# Reading a series of nanobody mutants against SKIP4

The target is SKIP4, an F-box/kelch-repeat protein from Arabidopsis thaliana. The site in question is a group of beta strands and nearby loops with a mix of nonpolar and charged side chains.

Target sequence: MACIVEDPQRAGQSNETQIALISGVPDDISKSCLARVPREYHMAMKCVSRRWRDFVCSDEMCDYRNEFNLAESWIYALCRDISGGVFLHMLNPFSSRRSWKRINDYPYIPMREGMGFAVLGKRLFVLGGCGWLEDATDEIYCYDAAMNTWFDVVPPLSTKRCYFACETLDGKIIAIGGLGLNPNAKRTWDIYDPLTRTCKSCSDVNIVPEMEDSFVMDGRIYIRGGVGGSSTAVYSASSGIWERMDDDMASGWRGPAVVVAGDLYVLDQTFGAKLTMWCKDTRMWIHIGKLSQLVMKQPCRLVSIGNSIFVIGKDCSTVVIDVENVRKNKMNGVMVCSSIPKTWDDDIDVISCKSVAI

The binder is a 122-residue nanobody (VHH), starting from: QVQLQESGGGLVQPGGSLRLSCAASGFTFSVMEMSWVRQAPGEGREWVSAISGSGGSTYYADSVKGRFTIARDNVKNTLYLLMDSLKSDDTAVYYCARSTFKMGLLYLYDIWGQGTQVTVSS

Residues are numbered sequentially along each chain, not by an antibody scheme. Every binding verdict here rests on predicted structures, so both structures and outcomes are computed rather than measured.

## 1. Tyr107Gly + Leu108Gln + Tyr109Gly

With these swaps in the binder's CDR3 loop, predicted affinity for the target worsens. Neither this mutant nor the start has a reliable placement on SKIP4, so contacts cannot explain the drop. Replacing bulky residues with glycine and glutamine may leave a floppier loop with less surface to bury. The start remains the best design so far.

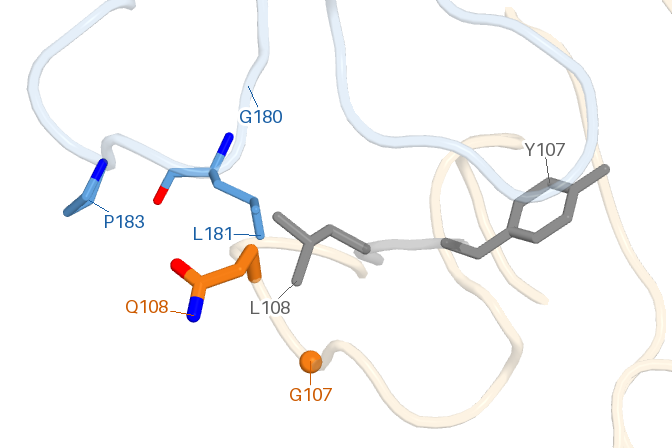
Leu108Gln and Tyr107Gly near target Gly180, Leu181 and Pro183, with the old binder overlaid on the new pose, old side chains gray, new ones orange and target residues blue. The close-ups each come from a single predicted structure, whose polar contacts are dashed; some don't hold up in repeat predictions, and the text doesn't count them.

## 2. Leu106Val + Leu108His + Tyr109His

This combination is predicted to impair binding compared with the start. The pose is still uncertain. Valine is shorter than leucine and the histidines make CDR3 more polar, so lost hydrophobic surface is a possible cause, though no single swap can be blamed. The start is kept.

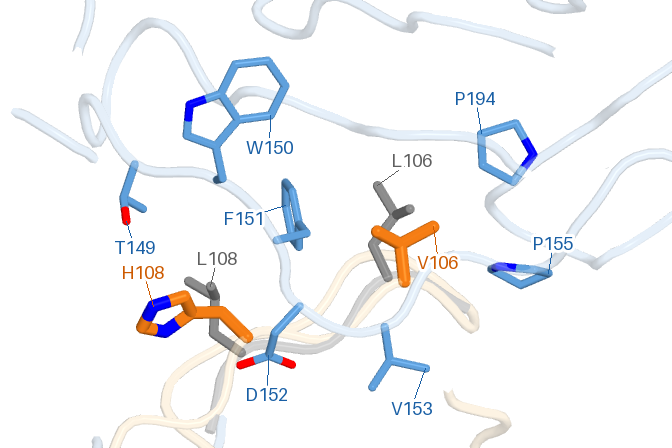
Leu106Val and Leu108His with target residues including Phe151, Asp152, Val153 and Pro194.

## 3. Gly104Ile + Leu108Tyr

Computed affinity following these swaps turns out lower than for the start. Both add bulk to CDR3, yet the binder still finds no definite position on the target. Simply enlarging side chains does not appear to be enough, and both swaps are dropped.

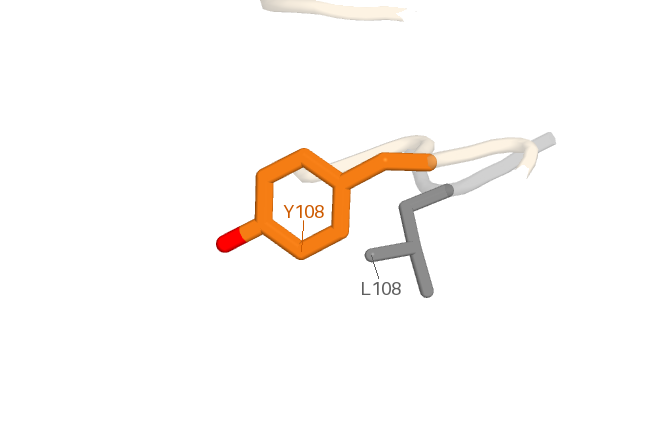
Leu108Tyr with the old binder overlaid on the new pose and no target residue close enough to draw.

## 4. Met32His + Leu108Met + Tyr109Phe

In terms of predicted binding, this mutant is an improvement over the start. There is now a pose clear enough to interpret. Binder Met108 rests against target Met147, Thr149 and Phe151, while the backbone of binder Phe109 hydrogen-bonds to target Asp152. His32, in the binder's CDR1, has no consistent partner on SKIP4.

A flexible, unbranched methionine plausibly suits that largely nonpolar patch, but the swaps arrive together and the credit cannot be divided. All three carry forward as the best design so far.

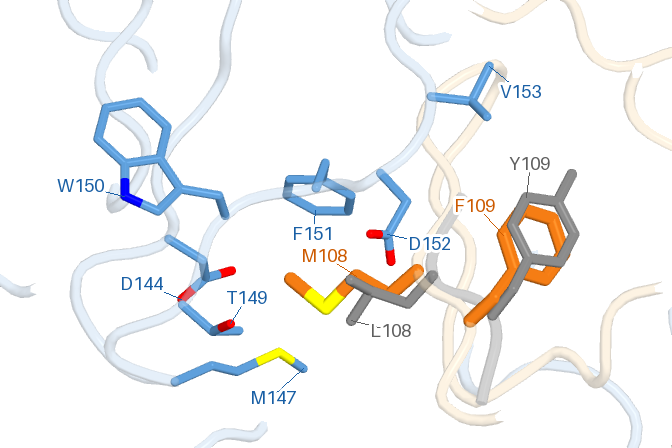
Leu108Met and Tyr109Phe with target residues including Met147, Thr149, Phe151 and Asp152.

## 5. Leu105Met + Met108Leu + Phe109Tyr

Relative to the best design so far, these swaps greatly weaken the modelled association. Beforehand, binder Leu105 lies against target Pro155 and shares a backbone hydrogen bond with target Pro194, alongside the contacts just described for positions 108 and 109. Afterward, the pose is no longer dependable.

Restoring the starting residues at 108 and 109 may be the cause, although the swap at 105 could contribute too. Mutant 4 stays.

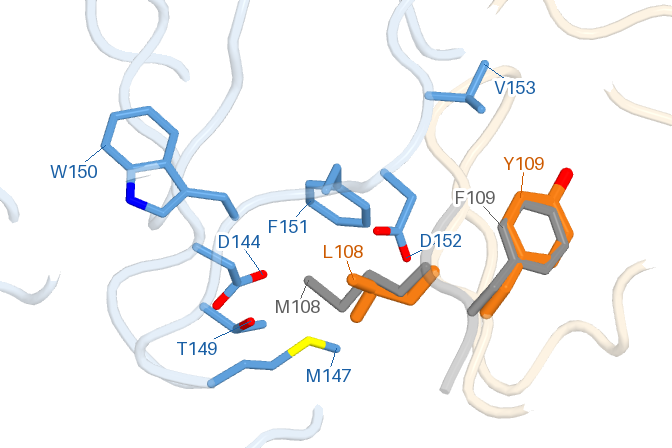
Met108Leu and Phe109Tyr with target residues including Met147, Thr149, Phe151 and Asp152.

## 6. Phe101Tyr

With Phe101Tyr, predicted affinity improves. The phenylalanine in CDR3 sits against target Met147 and Phe151. Tyrosine keeps that packing and adds a hydrogen bond to target Arg123, so the likely benefit is a hydroxyl that finds a polar partner beside a nonpolar patch.

Elsewhere, the backbone of binder Gly44 gains a hydrogen bond to target Glu139, and binder Leu106 now reaches target Cys142. Tyr101 joins the best design so far.

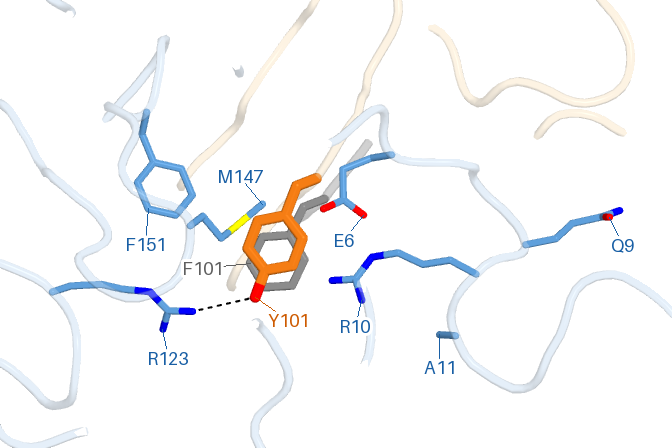
Phe101Tyr with target residues including Arg123, Met147 and Phe151.

## 7. Glu33Met

Glu33Met is expected to impair binding severely. Glu33, in the binder's CDR1, makes no persistent contact with SKIP4, yet with methionine there the complex loses its defined pose. The contacts do not explain this. The glutamate might help shape the binder's own loops, but that is a guess. Glu33 is retained.

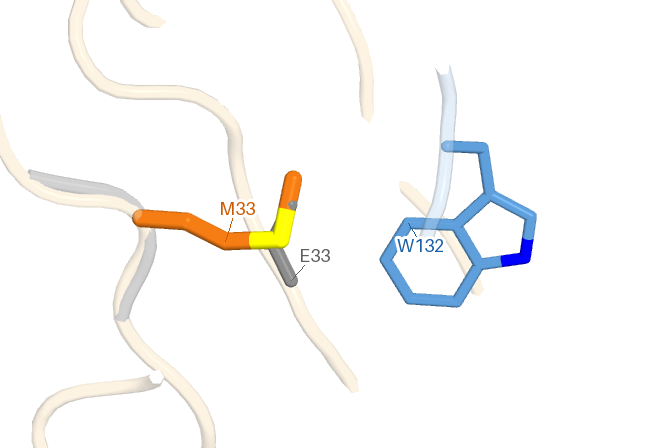
Glu33Met near target Trp132, with the old binder overlaid on the new pose.

## 8. Met108Tyr

Predicted affinity following Met108Tyr turns out far lower. The binder's methionine fits against target Met147, Thr149 and Phe151, whereas the tyrosine version cannot be placed with any certainty.

This swap isolates position 108, and it suggests that a broad, rigid ring cannot follow the surface as methionine does. Designs with leucine, glutamine or histidine here also lack a clear pose, though they differ elsewhere too. Met108 stays.

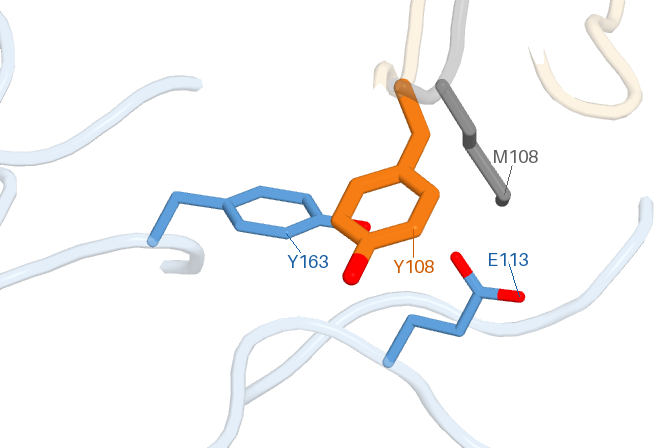
Met108Tyr near target Glu113 and Tyr163, with the old binder overlaid on the new pose.

## 9. Tyr107His

In terms of computed binding, Tyr107His is a large step backward from the best design so far. Binder Tyr107 makes backbone-to-backbone hydrogen bonds with target Asp152 and Val153, and with histidine the pose becomes unreliable.

Histidine has the same backbone groups, so those bonds alone do not account for the loss. The tyrosine side chain may hold CDR3 in the shape that presents them. The swap is dropped.

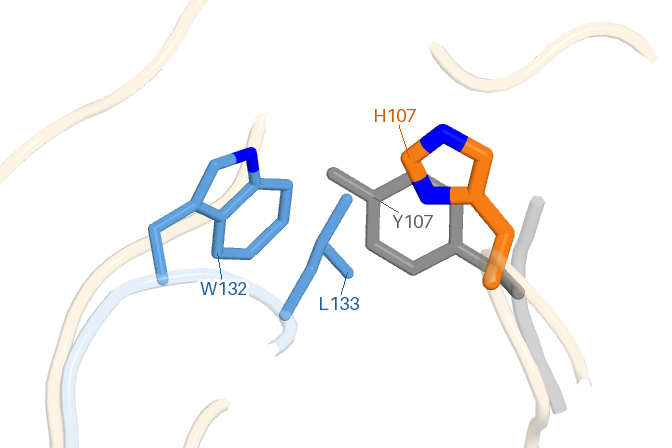
Tyr107His near target Trp132 and Leu133, with the old binder overlaid on the new pose.

## 10. Met103Trp

Relative to the best design so far, Met103Trp greatly strengthens the predicted association. The methionine in CDR3 touches target Arg123 and Leu195. Tryptophan keeps these partners and extends to target Leu120, Phe125, Phe151 and Pro194. Binder framework residue Arg45 also comes to rest on target Val153.

The broad indole ring seems to fill a hydrophobic area that methionine only partly covers, burying both aromatic and aliphatic surface. Trp103 carries forward with the swaps from mutants 4 and 6.

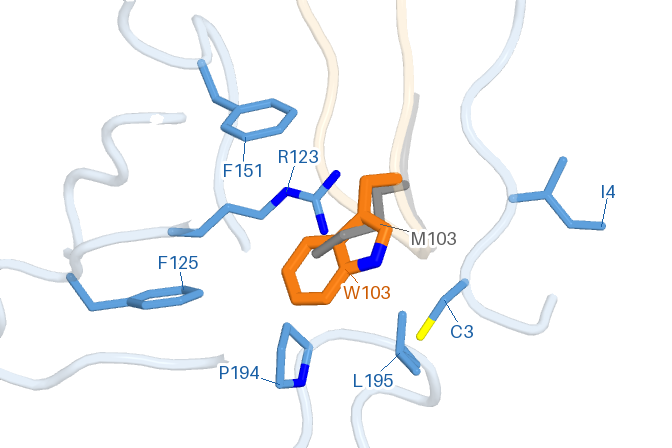
Met103Trp with target residues including Arg123, Phe125, Phe151, Pro194 and Leu195.

## 11. Phe109Trp

With Phe109Trp, modelled affinity worsens sharply. Like phenylalanine, the binder's tryptophan hydrogen-bonds through its backbone to target Asp152 and leans on target Val153, and it also packs against Asp152.

However, the pose shifts. Binder His32 picks up target Ala11, Gly12 and Gln13, while binder Arg45, Trp103 and Leu105 lose touch with target Val153, Leu195 and Thr196, respectively. The larger ring probably pushes the binder out of its better fit. Phe109 stays.

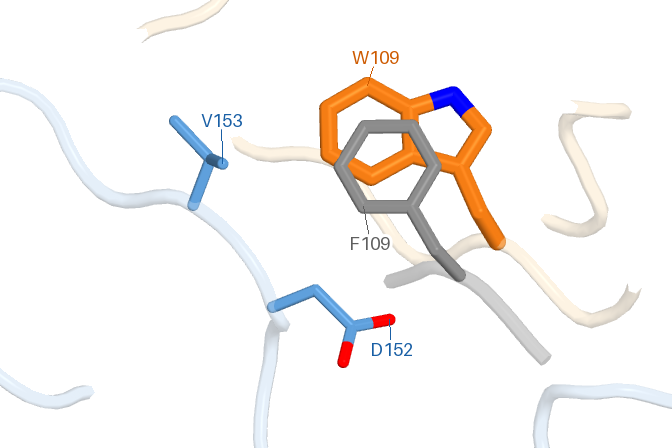
Phe109Trp with target Asp152 and Val153.

## 12. Val31Trp + Thr100Tyr + Lys102His

These swaps are predicted to impair binding. Beforehand, binder Val31 and Thr100 have no regular target partners, and binder Lys102 only grazes target Met1 and Val5. The new residues all engage the target's N-terminal stretch. Binder Trp31 meets target Gln13, and binder His102 packs against and hydrogen-bonds to target Arg10. Binder Tyr100 lies along target Met1 to Ile4, hydrogen-bonding to the target backbone at Ala2 and Val5.

Meanwhile, binder Arg45 and Phe109 lose their packing against target Val153, and binder Leu105 leaves target Thr196. The added contacts apparently do not repay the losses at the main site. None of the swaps is kept.

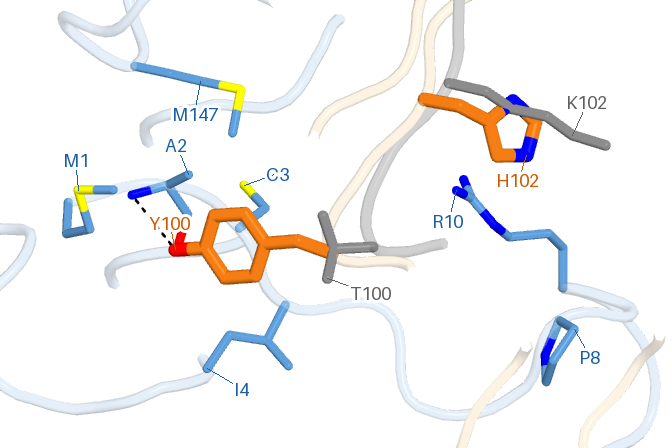
Thr100Tyr and Lys102His with target residues including Met1, Ala2, Cys3, Ile4 and Arg10.

## 13. Leu106Tyr

Computed affinity following Leu106Tyr turns out lower. Binder Leu106 nestles among target Phe125, Cys142, Phe151, Val154, Pro155 and Pro194. Tyrosine keeps all of these and hydrogen-bonds to target Tyr192, and binder Asp62 gains a salt bridge to target Arg197.

The cost appears to fall on its neighbours. Binder Trp103 loses target Leu120, and binder Leu105 loses both its backbone bond to target Pro194 and its contact with target Thr196. The larger side chain may crowd an already well-filled spot, so Leu106 stays.

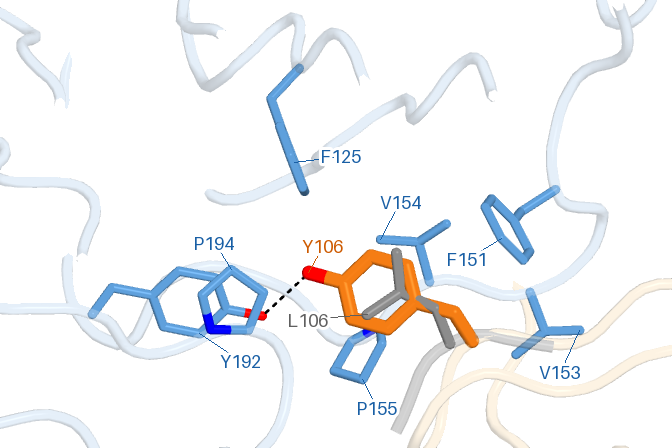
Leu106Tyr with target residues including Phe125, Phe151, Pro155, Tyr192 and Pro194.

## 14. Tyr107Ala

In terms of predicted binding, Tyr107Ala is a major step backward. The backbone pairing of binder Tyr107 with target Asp152 and Val153 gives way to an ill-defined pose. Neither a smaller ring nor a methyl group substitutes for tyrosine, which fits the idea that its side chain supports the loop. Tyr107 is retained.

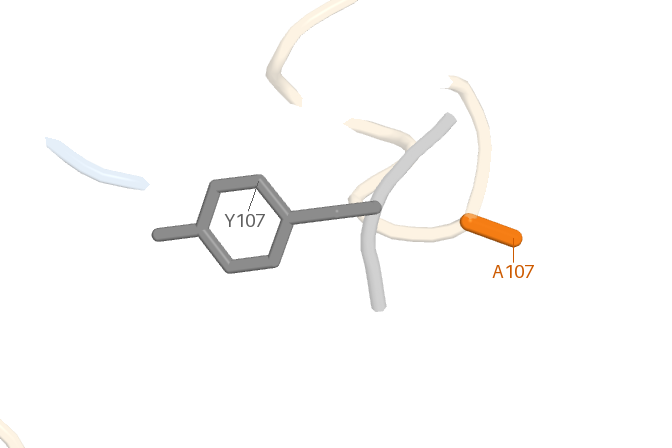
Tyr107Ala with the old binder overlaid on the new pose and no target residue close enough to draw.

## 15. Glu33Trp

Relative to the best design so far, Glu33Trp greatly weakens the modelled association. As in mutant 7, a binder residue with no lasting target contact is replaced and the pose becomes uncertain. Both replacements remove a negative charge and add nonpolar bulk. Either change could matter, and the contacts cannot say which. The swap is dropped.

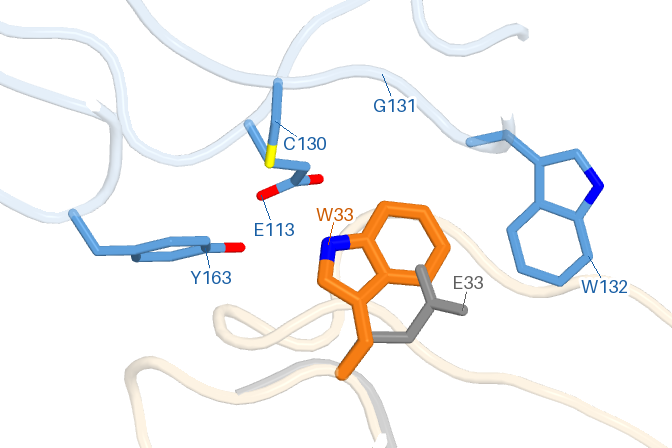
Glu33Trp near target residues including Glu113, Trp132 and Tyr163, with the old binder overlaid on the new pose.

## What SKIP4 wants from a binder

The best design overall is mutant 10, which carries Met32His + Phe101Tyr + Met103Trp + Leu108Met + Tyr109Phe. It is predicted to bind far better than the start, with a well-defined interface.

Final sequence: QVQLQESGGGLVQPGGSLRLSCAASGFTFSVHEMSWVRQAPGEGREWVSAISGSGGSTYYADSVKGRFTIARDNVKNTLYLLMDSLKSDDTAVYYCARSTYKWGLLYMFDIWGQGTQVTVSS

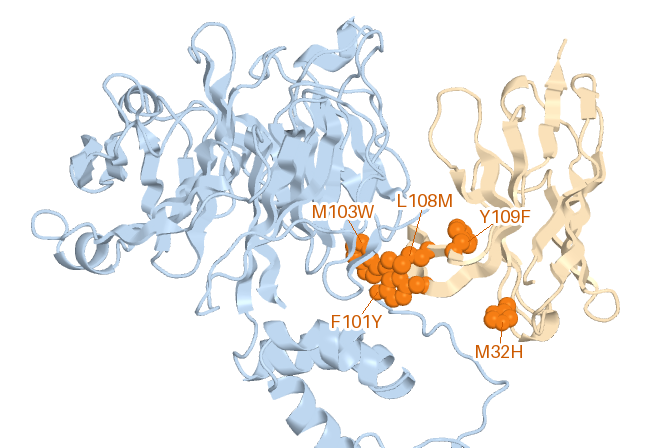
The final complex, with the target pale blue, the binder pale orange and side chains that differ from the start as orange spheres.

The predictions favor an interface carried by CDR3, with nonpolar side chains gathered around target Phe151. On the binder, that means a broad tryptophan at 103, leucine rather than tyrosine at 106, a flexible methionine at 108, and a tyrosine at 101 that can hydrogen-bond to target Arg123.

Binder Leu105, Tyr107 and Phe109 supply backbone hydrogen bonds, the first to target Pro194 and the others along target Asp152 and Val153. The binder's framework adds support, with Arg45 forming a salt bridge to target Asp152, Trp112 lying against the same residue and Val37 touching target Val153.

The predictions argue against tyrosine at binder position 108, tryptophan at 109, smaller side chains at 107 and nonpolar replacements for Glu33, even though that residue has no steady hold on the target. They also disfavor extra contacts, whether at the target's N-terminus or through a new hydrogen bond, that come at the expense of the central CDR3 packing.